# Designing a minibinder for a YqcC-like domain

The binder covers a surface of a YqcC-like domain-containing protein from Chromatiales. This surface combines a phenylalanine-rich loop, a second, more polar loop and adjoining helices that offer both hydrophobic and charged side chains. The target sequence may represent just one domain of the protein.

Target: MENVRPSTDQMLRQLEHIAHEMQQAGLWSDERPSEEALASPNPFCFDTLAFEEWLQWKFLPQMRELLEQFGTPPENCSMAPLAEHQFLELEEDTDRLLAEITEFDNLAWHFFNAR

Starting binder, 76 residues in three helices: SPEDELQKFYERAAKALRDAIAAGKSPEELIDLFLEVMKQLAEVAEKYGVDPEDVKQVRRKLIAIVAYPLVGGLAN

All structures and effects on binding described here are computed, and none has been measured. Each trial makes substitutions in the parent sequence, the best binder up to that point, and is compared with it.

## Helices 2 and 3 against the target

Trial 1 changes R to A at position 59, A to I at 67 and V to H at 71, all in helix 3. R59 lies against target H85 and L88, A67 against target P43 and F44, and V71 against target F44 and M79. The modelled interface deteriorates sharply, with no reliable placement of the binder. Crowding at 67, a polar ring among hydrophobic neighbours at 71 or the shortened side chain at 59 could each contribute.

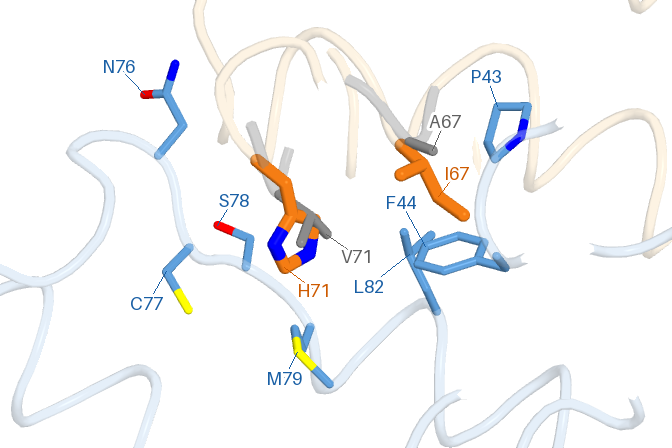
V to H at 71 and A to I at 67, laid onto the parent's pose near target P43, F44, M79 and L82, with old side chains gray, new ones orange and target residues blue. Dashes in these pictures mark polar contacts in a single prediction; some don't hold up in repeat predictions, and the text doesn't count them.

Trial 2 pairs M to I at position 38 with N to R at 76. M38, in helix 2, rests on target H85, while the binder's last residue only grazes target P43, K58 and Q62. The pair is predicted to be severely damaging, and the binding geometry becomes uncertain. Isoleucine may lack methionine's flexible reach, or arginine may be unwelcome near target K58.

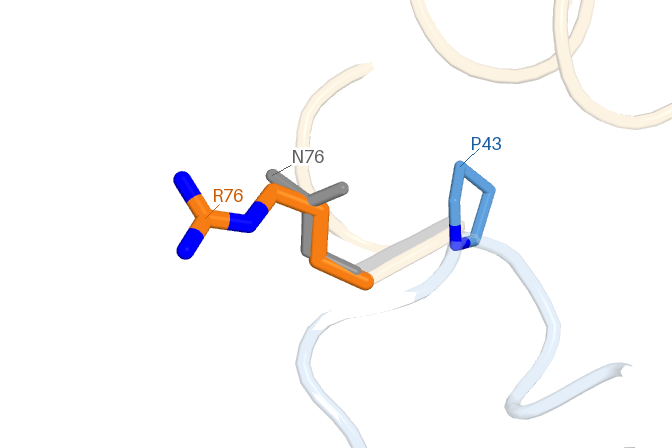
N to R at position 76, with target P43.

Trial 3 makes A to L at position 64 and L to Q at 70. A64 sits against target P43 and F46. L70 contacts target S78 and L82, and its backbone hydrogen-bonds to those of target C77 and S78. This variant comes out far behind in the prediction and has no dependable pose. Leucine may be too large for 64, and glutamine puts a polar amide beside a target leucine.

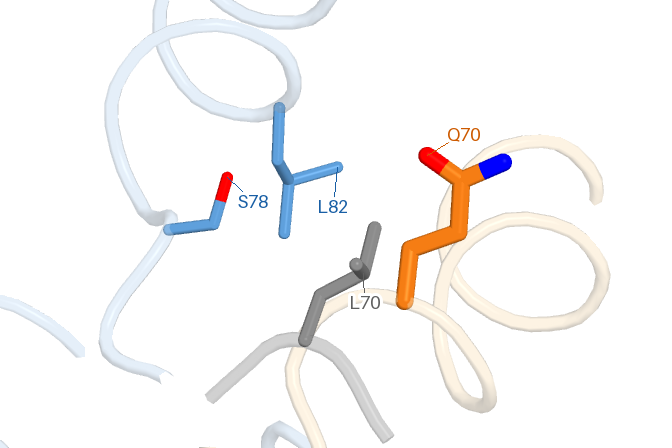
L to Q at position 70, beside target S78 and L82.

In trial 4, the substitutions are F to V at position 34 and A to G at 67. F34 covers target L82 and H85 from helix 2, and A67 meets target P43 and F44. By the model, the variant is much less likely to bind, and it cannot be placed with confidence. Valine probably cannot span the space the ring fills, although the substitutions are not tested separately.

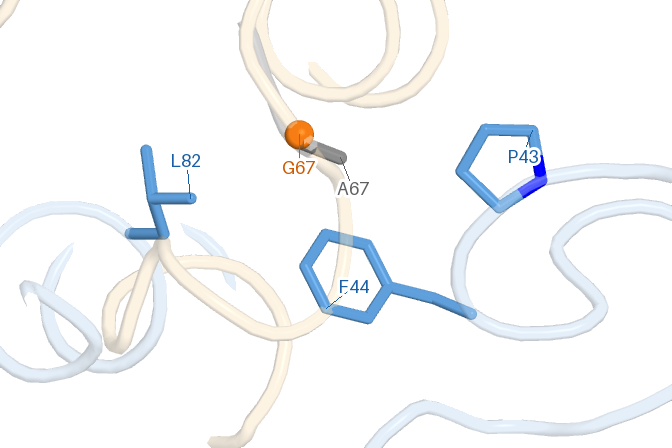
A to G at position 67, laid onto the parent's pose with target P43, F44 and L82.

Trial 5 combines D to E at position 19, a helix 1 site with no lasting target contact, and A to T at 64, which faces target P43 and F46. A much weaker binder is expected, with no trustworthy arrangement of the chains. Position 64 is the likelier cause: threonine, like leucine earlier, adds bulk where there may be room only for a methyl group.

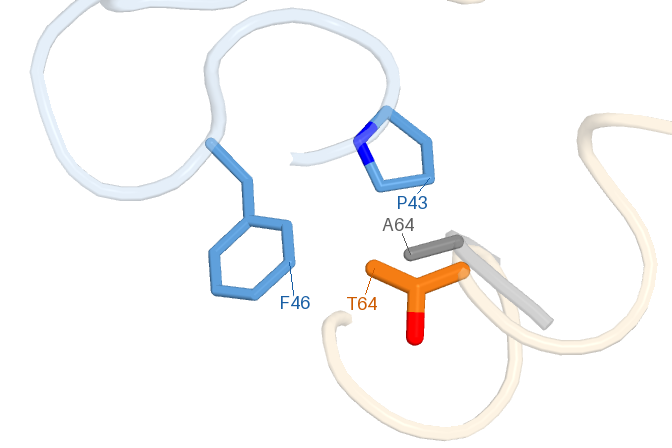
A to T at position 64, next to target P43 and F46.

Trial 6 introduces R to N at position 59, R to N at 60 and A to V at 67. R59 leans on target H85 and L88, R60 forms a salt bridge with target E89, and A67 touches target P43 and F44. The prediction puts the variant far behind and leaves its pose unresolved. Short, neutral asparagine cannot form a salt bridge, and branched valine may crowd the target's loop.

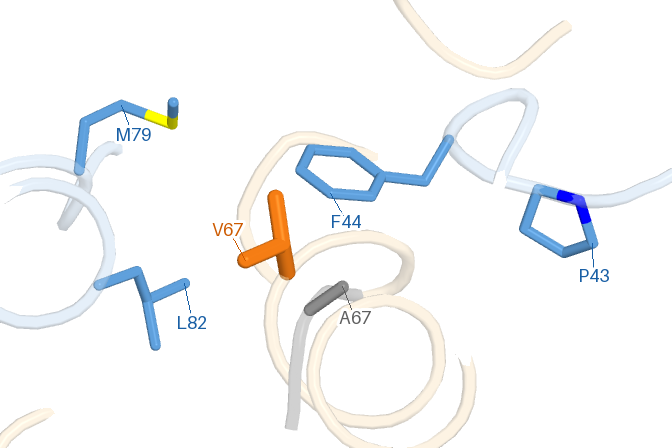
A to V at position 67, among target P43, F44, M79 and L82.

Trial 7 makes I to V at position 31 and M to A at 38. These helix 2 residues contact target P81 and H85, respectively. The modelled interface deteriorates greatly, and no convincing complex emerges. Both substitutions remove hydrophobic carbon, which may leave helix 2 short of the target.

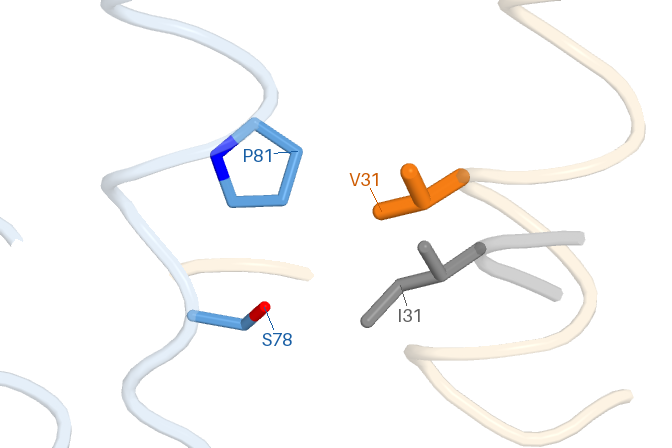
I to V at position 31, with target S78 and P81.

## The end of helix 3 and the binder's tail

Trial 8 changes V to A at position 66, A to I at 67 and A to P at 75. V66 brushes target L82, and A67 meets target P43 and F44. A75, in the tail, lies on target F44 and shares a backbone hydrogen bond with it. The set is predicted to be highly damaging, leaving no credible pose. Isoleucine may again crowd position 67, while proline restricts the backbone and has no amide hydrogen to donate.

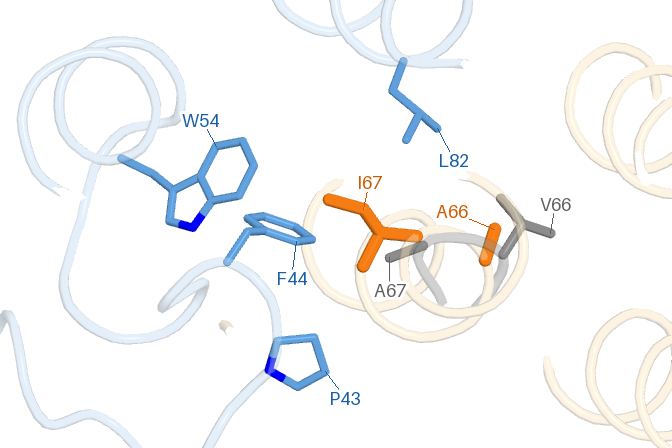
A to I at 67 and V to A at 66, with target P43, F44, W54 and L82.

Trial 9 makes K to R at position 15, R to E at 18 and V to F at 71. The first two sites, in helix 1, make no sustained target contact, whereas V71 sits against target F44 and M79. The variant is expected to be a far weaker binder, and its position is uncertain. Suspicion falls on 71, where phenylalanine, like histidine, may be too large.

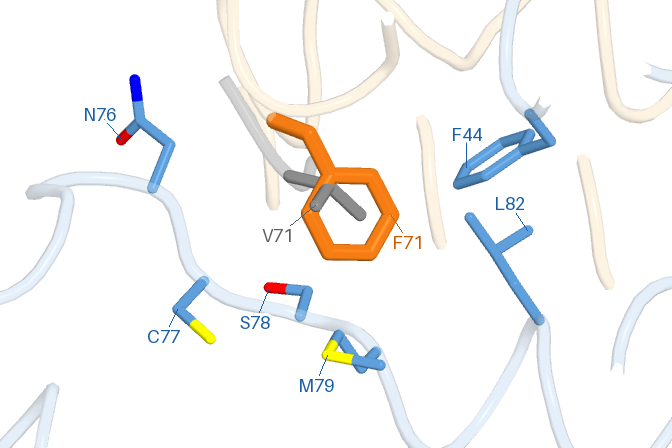
V to F at position 71, with target F44, N76, C77, S78, M79 and L82.

Trial 10 pairs P to M at position 69 with A to M at 75. P69 lightly touches target N76, and A75 is hydrogen-bonded through its backbone to target F44. Binding becomes much less likely by the model, which settles on no firm pose. Replacing proline could reshape the end of helix 3, and a long side chain at 75 could push the tail off target F44.

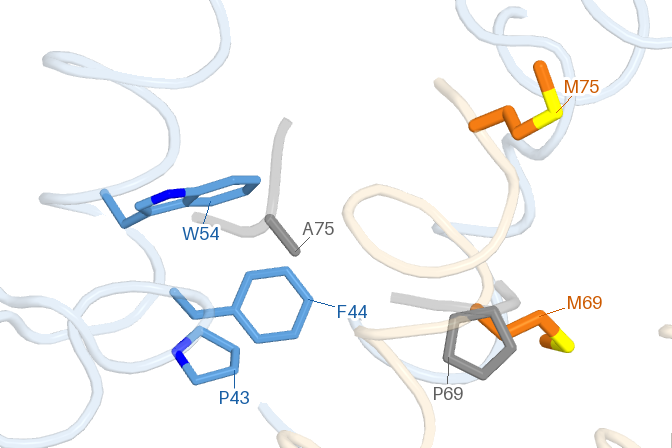
A to M at 75 and P to M at 69, laid onto the parent's pose near target P43, F44 and W54.

Trial 11 introduces P to Y at position 27 and A to Q at 75. P27, in helix 2, just reaches target N76, while A75 rests on target F44. The result falls far behind in the prediction, without a reliable bound structure. Glutamine, like methionine, may not fit at 75, though the bulky tyrosine could also be responsible.

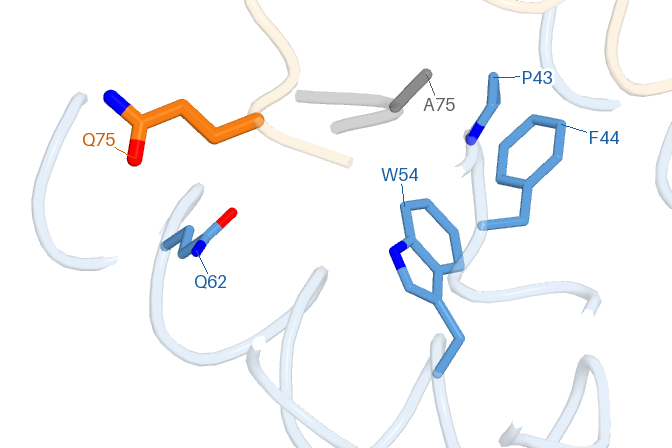
A to Q at position 75, laid onto the parent's pose with target P43, F44, W54 and Q62.

Trial 12 changes F to V at position 34, I to N at 63 and G to W at 72. F34 contacts target L82 and H85, I63 nestles among target F44, L82, H85 and Q86, and G72 skims target N76. These substitutions are predicted to be very damaging, and no clear docking remains. The first two plausibly strip hydrophobic cover from the target's helix, and tryptophan may hinder the turn into the tail.

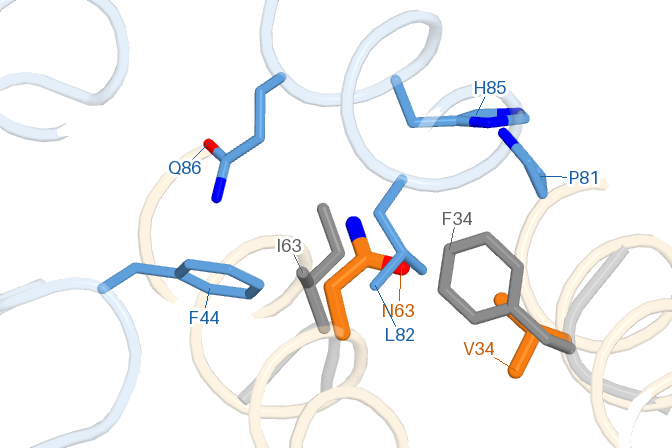
I to N at 63 and F to V at 34, laid onto the parent's pose with target F44, P81, L82, H85 and Q86.

## Contacts around the target's loops

Trial 13 makes P to E at position 27, K to E at 61 and A to G at 67. P27 has only a glancing contact with target N76, as does K61 with target F46, while A67 lies against target P43 and F44. The modelled interface improves greatly, and this variant becomes the parent sequence.

E27 now hydrogen-bonds to target S78, E61 rests on target F46, and the backbone of P69 gains a hydrogen bond to target N76. G67 only grazes target F44. The new contacts may secure both target loops, and glycine may ease a tight fit, but no substitution can be credited alone. Glycine's presence here also points to valine at 34 as the likelier problem in trial 4.

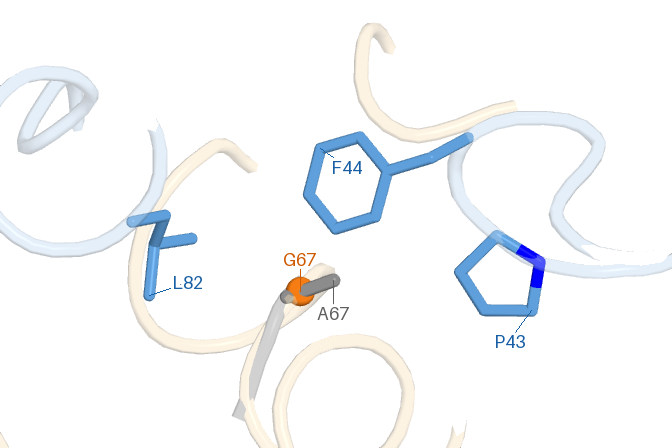
A to G at position 67, with target P43, F44 and L82.

Trial 14 combines R to E at position 18, which has no regular target contact, with E to R at 27, the hydrogen-bond partner of target S78. The variant comes out ahead in the prediction and is carried forward as the parent sequence.

R27 keeps a hydrogen bond to target S78 and also lies against target N76, while E18 stays out of the interface. The backbone of G73 gains a hydrogen bond to target E75. P69 loses its bond to target N76, and L70 loses its backbone bond to target C77 and its packing against target S78. Arginine's longer reach along this polar loop is a plausible, though not isolated, explanation.

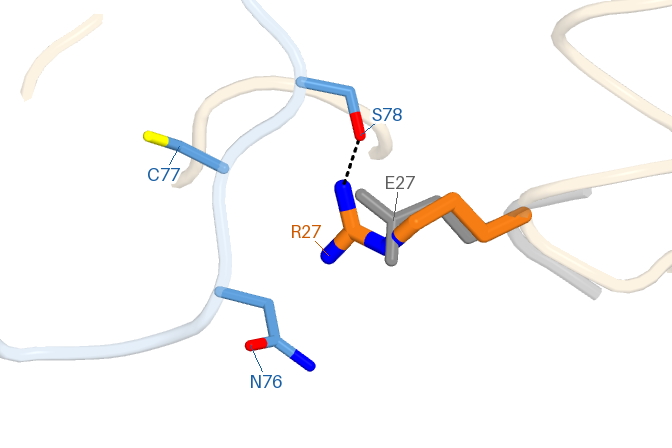
E to R at position 27, beside target N76, C77 and S78.

Trial 15 changes E to N at position 61, G to D at 72 and A to V at 75. E61 contacts target F46, G72 brushes target E75, and A75 has its packing and backbone bond with target F44. A much weaker binder is expected.

N61 hardly reaches target F46, and V75 leaves target F44 for a faint contact with target P41. D72 gains packing and a backbone bond with target N76, and Y68 bonds to the backbone of target P41. L74 moves from target Q62 and L66 toward target W54, and G73 loses its bond to target E75. The tail appears displaced, which suggests that its new contacts do not make up for the old ones.

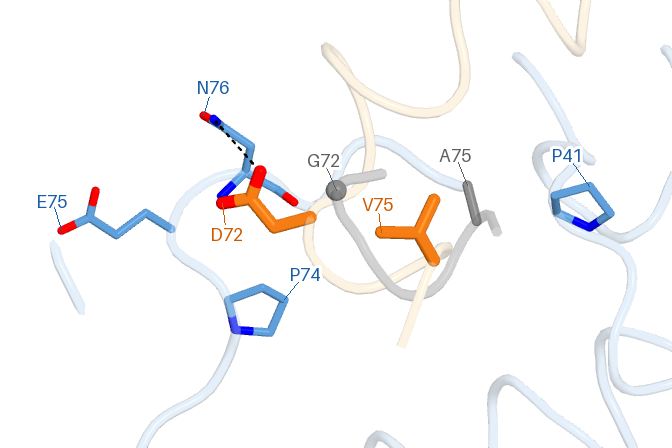
A to V at 75 and G to D at 72, with the parent laid onto the new pose near target P41, P74, E75 and N76.

## The target's helices and the tail beside them

Trial 16 makes R to K at position 59, E to R at 61 and L to I at 70. R59 lies on target H85 and L88, and E61 on target F46. L70 touches target L82 and shares a backbone bond with target S78. The combination is predicted to be strongly damaging.

K59 gives up target L88 but stays on target H85, bonds to its backbone and forms a salt bridge with target E89. R61 remains on target F46, and I70 keeps leucine's contacts while adding packing against target S78. Elsewhere, F34 loses target P81, and L74 exchanges target L66 for target P74. Those losses may matter, but the contacts do not clearly explain so large a decline.

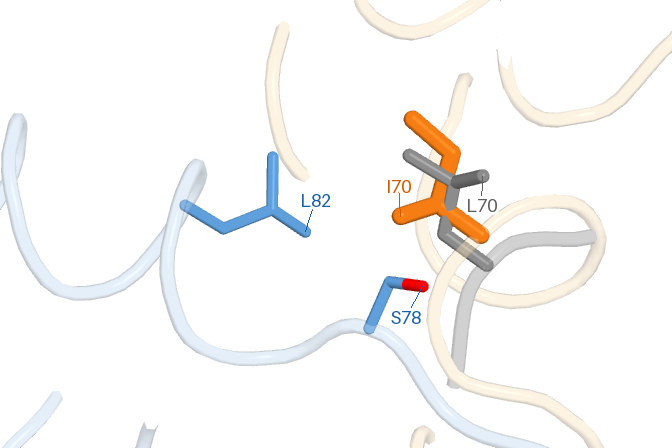
L to I at position 70, with target S78 and L82.

Trial 17 pairs G to M at position 72 with L to I at 74. G72 is in slight contact with target E75, and L74 sits among target F59, Q62, M63 and L66. By the model, the variant is far less likely to bind.

M72 contacts target P43, and I74 leaves the helical patch for target P74. L70 regains packing against target S78, but G73 loses its bond to target E75 and F34 loses target P81. Isoleucine branches closer to the backbone than leucine and may fit the patch poorly. Alternatively, the tail may need glycine's flexibility at 72.

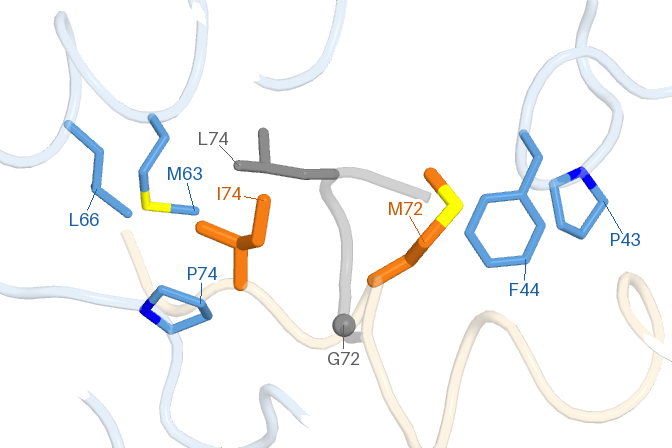
L to I at 74 and G to M at 72, with the parent laid onto the new pose near target P43, F44, M63, L66 and P74.

Trial 18 makes F to M at position 34 and V to A at 71. F34 spans target P81, L82 and H85, and V71 contacts target F44 and M79. The modelled interface deteriorates severely, with no well-defined pose. Methionine lacks the ring's broad face, and alanine may underfill a site that histidine and phenylalanine seem to overfill.

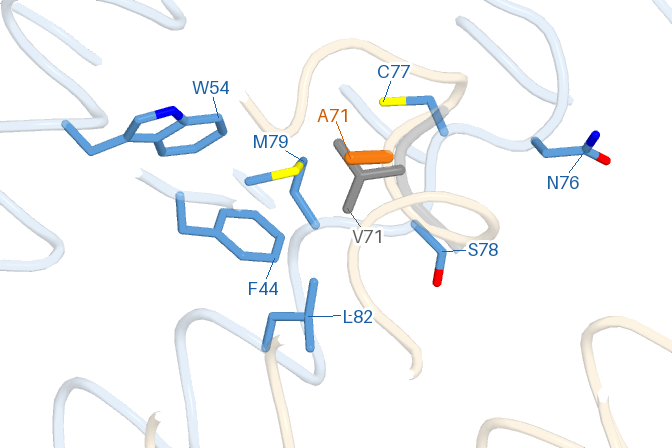
V to A at position 71, with target F44, W54, N76, C77, S78, M79 and L82.

## The complete interface

The best design is the trial 14 variant, which has a confidently modelled interface and comes out far ahead of the start in the prediction. It carries R to E at position 18, P to R at 27, K to E at 61 and A to G at 67.

Final sequence: SPEDELQKFYERAAKALEDAIAAGKSREELIDLFLEVMKQLAEVAEKYGVDPEDVKQVRRELIAIVGYPLVGGLAN

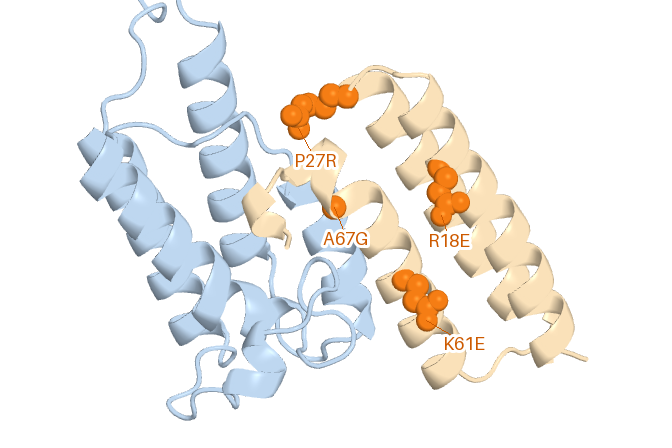
The whole final complex, with the target pale blue, the binder pale orange and side chains that differ from the start as orange spheres.

The predictions favor hydrophobic cover for the target helix that bears P81, L82 and H85, supplied by binder I31, aromatic F34, M38, I63, V66 and L70. Farther along, binder R59 lies on target H85 and L88, while binder K56 contacts target E89 and binder R60 forms a salt bridge with it.

Against target P43, F44 and F46, they favor small binder residues: alanine at 64 and 75, and glycine at 67. Binder E61 sits at the edge, and valine appears the right size at 71. The polar loop suits a long hydrogen-bonding side chain at binder position 27, with arginine in the best design. In the tail, the predictions favor glycine at 72, a backbone bond from G73 to target E75, and leucine at 74 against target F59, Q62, M63 and L66.

Since every trial combines substitutions, these preferences are inferences. They argue against adding bulk at binder positions 64, 67, 71 or 75, shrinking the hydrophobic side chains or making them polar, and disturbing the tail even in exchange for new hydrogen bonds.